A nanobody against a Bacteroidales pyrophosphokinase

The starting design was a nanobody that leaned mainly on its CDR2 loop to hold its target, 2-amino-4-hydroxy-6-hydroxymethyldihydropteridine pyrophosphokinase from Bacteroidales. All structures and effects described here were computed, not measured by experiment. Numbering is sequential along each chain and follows no antibody scheme.

Target: MKYYLNIGTNLGDRHSNLMRAIALLSAGTGGCQVSSIVQSRAWGFDSPHDFLNVGVALTTSKTARQVLDWIHGIEAQLGSPCHRDAAGHYIDRLVDIDIVYIEQDTATHGRHSRWQQVTIDEPGLTVPHPHLMERPFFLTPLRQLRPATFES

Starting nanobody: QVQLVESGGGLVQAGGSLRLSCAVSGRTSNVFYMGWFRQAPGKEREFVATINQIFDDTLYADSVKGRFTISRDTAKNMVFLQMNSLKIEDTALYYCAVTLGTPGLDVESVSDVAYWGQGTQVTVSS

In silico complex, binder last:
């Protein structure tokens, strides 16, 4: 299956965090495509706490659950959630990695050479991402990695 | 809950053109495919065209390829079907359809449509 991931970071050396996450994803799959970096303003102006996001596309035989576990391991490796609020909740991570979209190549239903959307709705695993259409930092990198396909 | 309102149907001569519109309202954040099906008298409802809301990918039934064009207006949550070179065989009740992201989704299948419009009649005369 072809996985479309998104890496977000708003703490520390944000570009280094993205590059380290990309390196770990690339090493685990033998290569990946990377989008341009998107900056999202947290407060309506430029800030060192603004999010940087980047899209990553990769192909693997792993299931979506296996990919989710794998990216959680990468998040932990890059920045352990070692800070908690007064209620005991984790405050921040150095990176957040999300599964945004999944496709598979299929000749089923007579549609050759067409990538078909994979839909998943399980506890802790919803694909496409439930906020994909509302978040430009997910949608813009995704559309860059996967241009429109037109039949005429 | 999603609501679909079609317009633009009518009577047209063979070789003519019509443009159908569908306004989509309600909770649309998980709507991934918007499209059209049709039902001719005495026939089963069949797929016509659909457009993916994430990427704008389009898919057409073989019987309408090259004659029909699906498009959308993201800002207005509208989908359109431009029908050119109309044939008598295109006479049908045309339904707007919305398909949500579900496991094993087949966008051409009637059974995978989550919401239907009321339909708009297209009649092509010789």
């Amino acid at each position: 299956m072809k996985y479309y991931l998104n890496i977000g970071t708003n703490l520390g050396d944000r570009h280094s965090n993205l590059m380290r996450a990309i390196a770990l994803l690339s090493a685990g799959t033998g290569g990946c495509q990377v989008s341009s970096i998107v900056q999202s303003r947290a407060w309506g102006f430029d800030s060192p706490h603004d999010f940087l996001n980047v899209g990553v596309a990769l192909t693997t035989s792993k299931t979506a659950r296996q990919v989710l576990d794998w990216i959680h391991g990468i998040e932990a490796q890059l920045g352990s959630p070692c800070h908690r609020d007064a209620a005991g909740h984790y405050i921040d991570r150095l990176v957040d990695i999300d599964i945004v979209y999944i496709e598979q190549d299929t000749a089923t239903h007579g549609r050759h050479s067409r990538w078909q959307q994979v839909t998943i709705d399980e506890p802790g695993l919803t694909v496409p991402h439930p906020h994909l259409m509302e978040r430009p930092f997910f949608l813009t990198p995704l559309r860059q990695l996967r241009p429109a396909t037109f039949e005429s | 809950q999603v609501q679909l309102v079609e317009s633009g149907g009518g009577l047209v001569q063979a070789g003519g053109s019509l443009r159908l519109s569908c306004a989509v309202s309600g909770r649309t954040s998980n709507v991934f495919y918007m499209g059209w099906f049709r039902q001719a008298p005495g026939k089963e409802r069949e797929f016509v065209a659909t457009i993916n809301q994430i990427f704008d990918d389009t898919l057409y039934a073989d019987s309408v390829k090259g004659r029909f064009t699906i498009s959308r207006d993201t800002a207005k949550n509208m989908v359109f079907l431009q029908m050119n070179s109309l044939k008598i065989e295109d006479t049908a009740l045309y339904y707007c359809a919305v398909t949500l992201g579900t496991p094993g989704l087949d966008v051409e299948s009637v059974s995978d449509v989550a919401y239907w419009g009321q339909g708009t009649q297209v009649t092509v005369s010789s």

In CDR2, Ile54 and Phe55 lay against a largely hydrophobic target surface formed by Tyr101, Leu132, Met133 and Leu142, while Asp57 made a salt bridge with the target's Arg146. CDR1 and CDR3 touched more lightly, and framework Arg72 sat near a like charge, the target's Arg143.

The first design was Phe32→Trp/Phe55→Tyr. Phe32, in CDR1, had rested on the target's Pro128, and Phe55 on its Tyr101, Leu142 and Arg146. Relative to the start, the pair weakened the predicted interaction. No reliable pose emerged, so the cost could not be assigned to either enlarged ring.

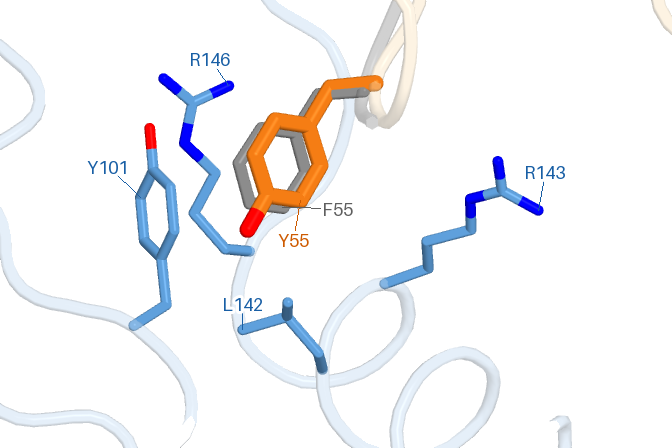
Phe55→Tyr laid onto the earlier pose near target Tyr101, Leu142, Arg143 and Arg146, with the old side chain gray, the new one orange and target residues blue. Dashes in these pictures mark polar contacts in a single prediction; the text counts only contacts that most of the models share.

Asp56→Gly changed a CDR2 residue that only grazed the target's Thr149 and Phe150. The variant seemed, in the model, to bind far more strongly, and it became the current lead. Gly56 made no lasting contact, but the nanobody shifted. Tyr33 now packed on the target's Gln117 and hydrogen-bonded to its backbone, and Phe32 reached Thr119, while Ile54 and Asp57 gave up some contacts. Glycine's flexibility, or the removal of an unpaired charge, may have allowed the better seating.

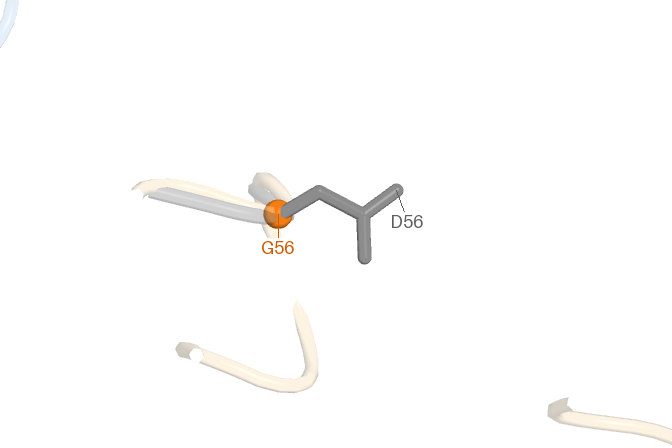
Asp56→Gly, with the old binder laid onto the new pose and no target residue close enough to draw.

Glu108→Asp shortened a CDR3 side chain that formed a salt bridge with the target's Arg114. Predicted engagement likely remained steady, and the substitution was not kept. Asp108 paired with the target's Arg111 instead, and the nanobody's Asp106 traded Arg114 for His109 and Arg111. This basic patch apparently offered interchangeable partners.

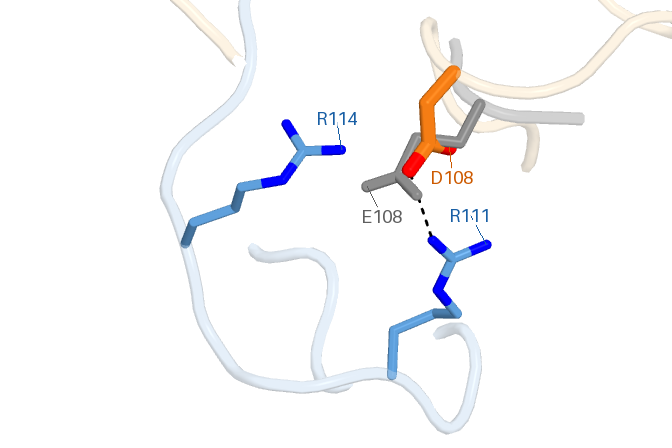
Glu108→Asp with target Arg111 and Arg114.

Gly101→Pro/Asp112→Ser altered two CDR3 positions. Gly101 shared a backbone hydrogen bond with the target's Thr119, whereas Asp112 had no persistent contact. The pair was predicted to enhance affinity and became the current lead. Pro101 preserved the bond, and Ser112 stayed off the target. Leu100 exchanged its backbone bond to Thr119 for packing and Ile54 regained the target's Tyr101, though Phe32 and Leu105 lost contacts. Proline may have stiffened the loop usefully, but neither substitution was tested alone.

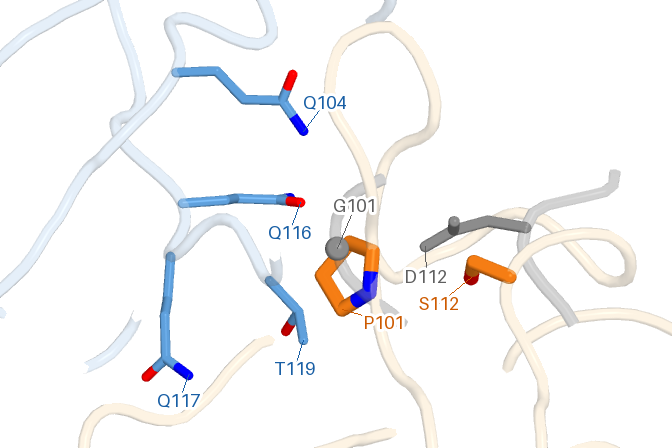
Gly101→Pro/Asp112→Ser with target Gln104, Gln116, Gln117 and Thr119.

Leu100→Gly removed the CDR3 side chain lying on the target's Thr119. One would expect this variant to bind far more weakly than the current lead. Gly100 held nothing, the pose moved, and the hydrogen bonds from Tyr33 and Asn52 to Gln117 and from Pro101 to Thr119 disappeared. Leucine probably braced the loop against this target strand.

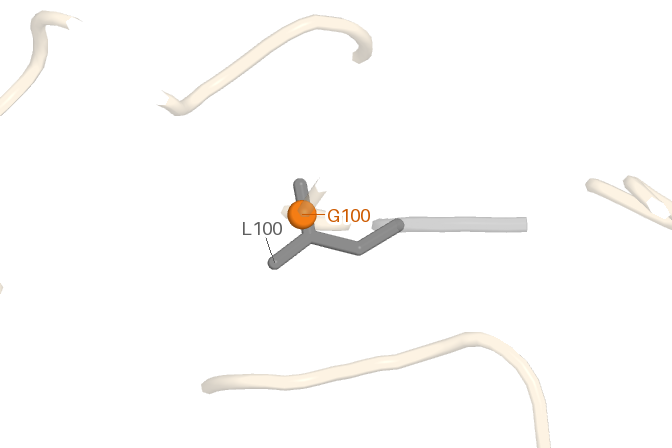
Leu100→Gly, with the old binder laid onto the new pose and no target residue close enough to draw.

Tyr33→Phe/Val107→Tyr came next. Tyr33 in CDR1 and Val107 in CDR3 packed on, and hydrogen-bonded with, the target's Gln117 and Gln116 respectively. Introducing both gave much looser predicted binding. In a shifted pose, Phe33 still touched Gln117 but had no hydroxyl to bond with, and Tyr107 merely brushed Arg114 and Gln117. Either change could have loosened the hold on the strand.

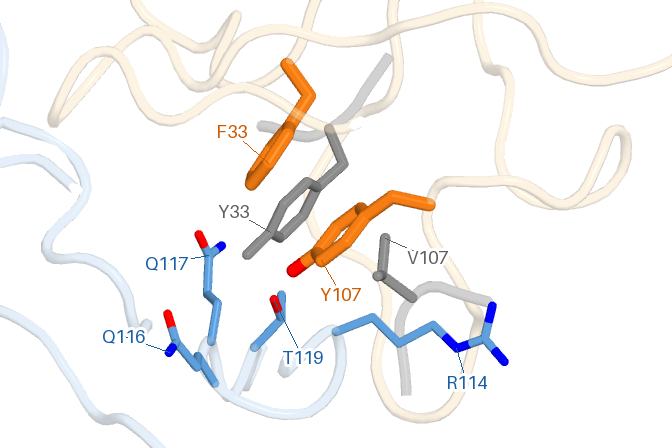
Tyr33→Phe/Val107→Tyr with target Arg114, Gln116, Gln117 and Thr119.

Ile54→Gly/Leu59→Tyr changed CDR2. Ile54 packed on the target's Tyr101, Pro128 and Met133 and made a backbone bond to Arg143, while Leu59 lay on Arg114. Relative to the current lead, the pair made the computed interaction far weaker, with no dependable pose. Losing isoleucine's hydrophobic packing was a plausible cause, though tyrosine may have contributed.

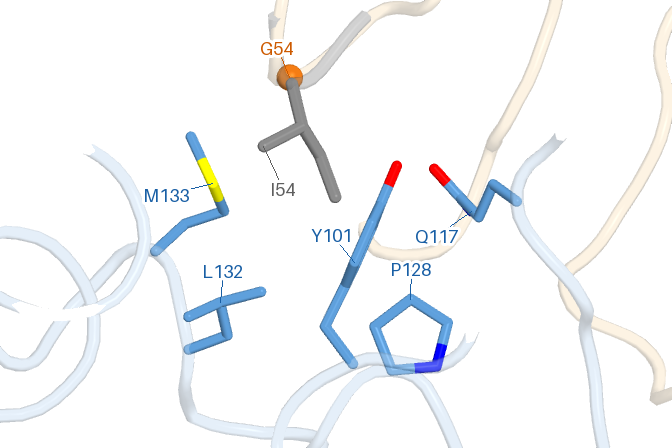
Ile54→Gly laid onto the earlier pose near target Tyr101, Gln117, Pro128, Leu132 and Met133.

Tyr33→Phe/Asp57→Thr altered both the hydrogen bond to the target's Gln117 and the acid that engaged Arg146 and the Thr149 backbone. This variant appeared to bind much less strongly in the prediction, and it could not be placed with confidence. Removing a hydroxyl and a charge together may have cost it separate polar anchors.

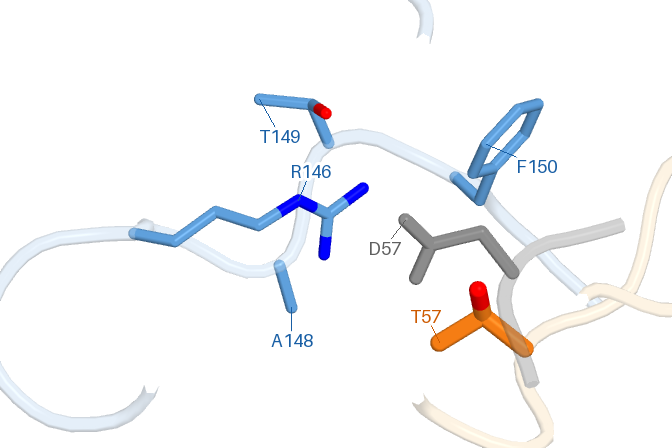
Asp57→Thr with target Arg146, Ala148, Thr149 and Phe150.

Asp57→Pro/Asp106→Ile replaced that same CDR2 acid, along with a CDR3 acid resting on the target's Thr106. Modelled engagement likely faded. Pro57 packed on Thr149 without the salt bridge or hydrogen bond, and Ile106 still lay on Thr106. In CDR3, Leu105 gained a backbone bond to Gln116 while Thr102 lost one to Gln104. The missing charge pair was a reasonable suspect, but was not isolated.

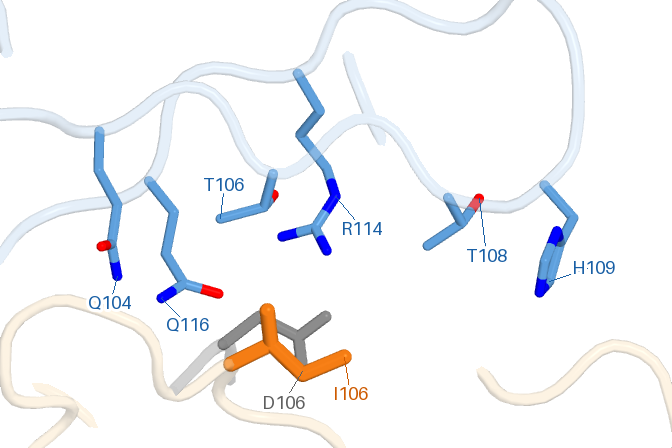
Asp106→Ile with target Gln104, Thr106, Thr108, His109, Arg114 and Gln116.

Pro103→Asp changed a CDR3 residue nestled against the target's Met1, Val118 and Ile120. It was predicted to reduce affinity sharply. Asp103 found no stable partner, the pose shifted, and Asn52, Leu100 and Thr102 lost contacts. A carboxylate is costly to bury against hydrophobic side chains, and proline's hold on the loop's shape may also have been missed.

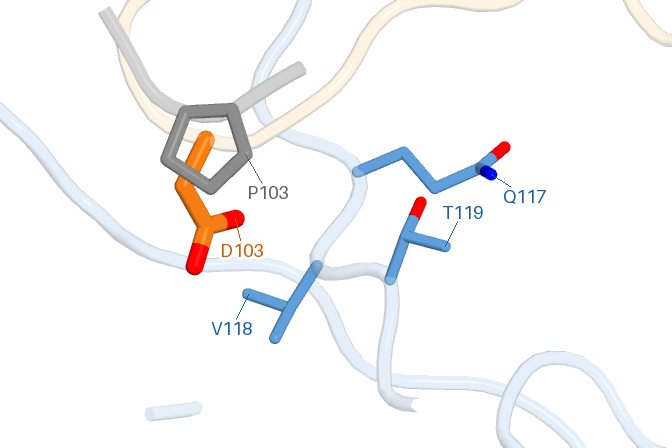
Pro103→Asp, with the old binder laid onto the new pose near target Gln117, Val118 and Thr119.

Val107→Trp enlarged the CDR3 residue that packed on the target's Gln116 and bonded to it through the backbone. One would expect much weaker binding than with the current lead. Trp107 still touched Gln116, but the hydrogen bond was gone, as it had been with tyrosine. A large ring probably kept the backbone from approaching properly.

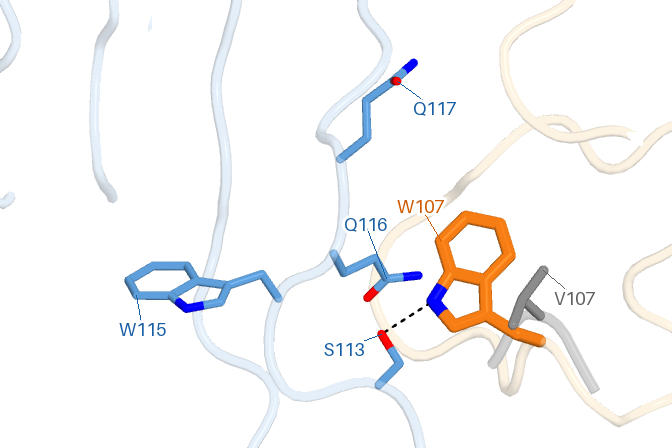
Val107→Trp, with the old binder laid onto the new pose near target Ser113, Trp115, Gln116 and Gln117.

Phe55→Tyr was then tried alone, where phenylalanine sat among the target's Tyr101, Leu142, Arg143 and Arg146. The result was far looser predicted binding and no credible pose. Since only a hydroxyl was added, the site seemingly lacked room or a polar partner for it, which would also fit the first design.

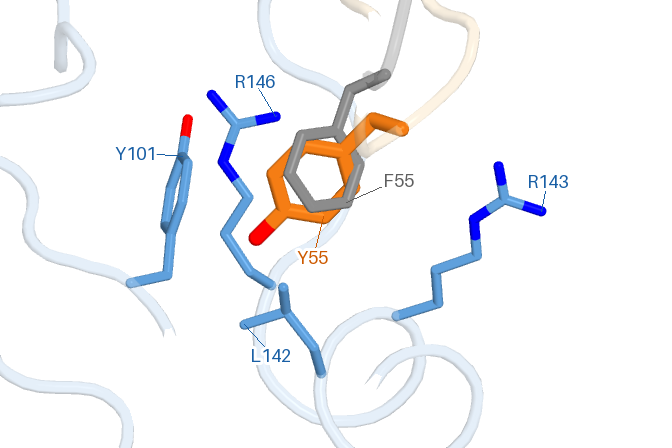
Phe55→Tyr with target Tyr101, Leu142, Arg143 and Arg146.

Val31→Leu lengthened a CDR1 residue that had no regular contact with the target. It strengthened the predicted interaction and became the current lead. Leu31 packed on the target's Pro128 and Pro130 and made a backbone bond to Gln117, while Asp106 gained a hydrogen bond to His109. The longer side chain apparently reached a nonpolar surface that valine could not.

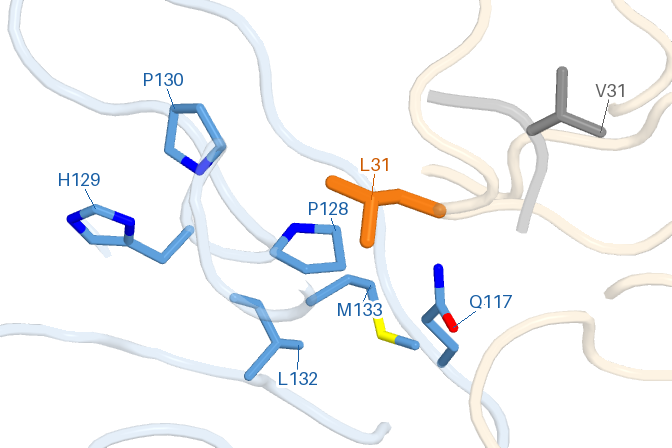
Val31→Leu, with the old binder laid onto the new pose near target Gln117, Pro128, His129, Pro130, Leu132 and Met133.

Asp57→Ser/Leu105→Tyr changed the partner of the target's Arg146 and a CDR3 residue whose backbone bonded to Gln104. The model suggested much poorer binding than for the current lead and settled on no pose. Loss of the salt bridge again fitted the result, but so did added bulk in CDR3.

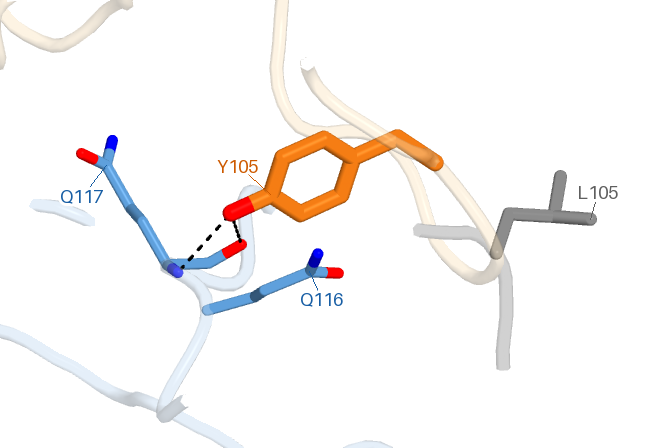
Leu105→Tyr with target Gln116 and Gln117.

Thr58→Asn altered a CDR2 residue that scarcely touched the target's Glu151. Predicted engagement likely stayed level, and the current lead was retained. Asn58 only skimmed Phe150, Glu151 and Ser152, and Asp106 lost its bond to His109. This edge of the interface seemed indifferent to the polar swap.

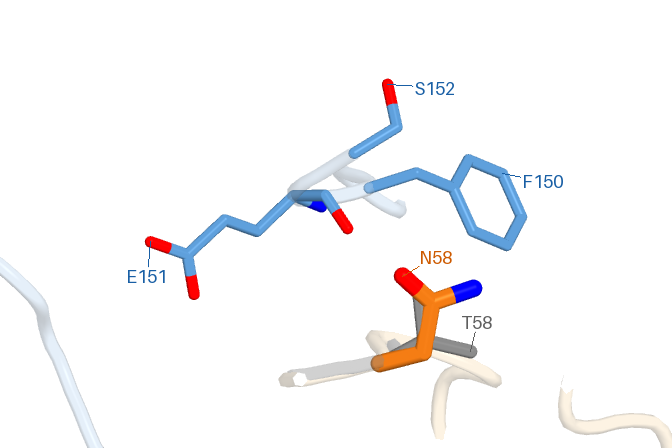
Thr58→Asn with target Phe150, Glu151 and Ser152.

The best design overall carried Val31→Leu/Asp56→Gly/Gly101→Pro/Asp112→Ser. It had a confidently modelled interface and was predicted to bind far better than the start.

Final nanobody: QVQLVESGGGLVQAGGSLRLSCAVSGRTSNLFYMGWFRQAPGKEREFVATINQIFGDTLYADSVKGRFTISRDTAKNMVFLQMNSLKIEDTALYYCAVTLPTPGLDVESVSSVAYWGQGTQVTVSS

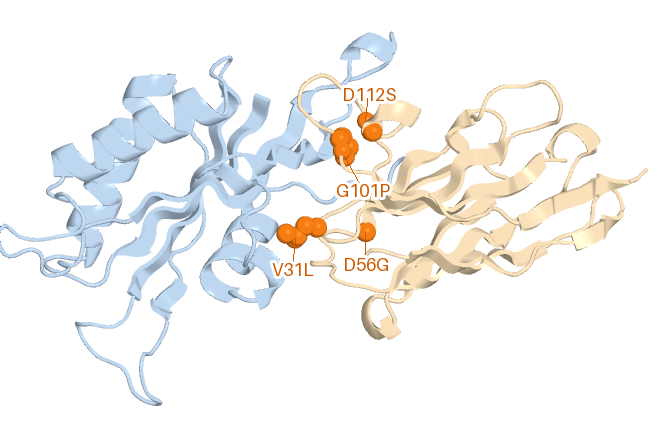
The final complex, with the target pale blue, the binder pale orange and side chains that differ from the start as orange spheres.

The predictions favored a binder that covered the hydrophobic surface around the target's Tyr101 while gripping the strand from Gln116 to Ile120. On the nanobody, that meant phenylalanine at 55, leucine at 31 and 100, proline at 103 and compact valine at 107, with glycine at 56 permitting the preferred seating. Ile54, the Tyr33 hydroxyl and the Asp57 charge facing the target's Arg146 also looked worth keeping, as did Pro101 with Ser112, although all were changed only in pairs. Positions 58 and 108 tolerated conservative swaps. The predictions argued against a hydroxyl on the ring at 55, an acid at 103, a large aromatic at 107 and stripping the side chain from 100.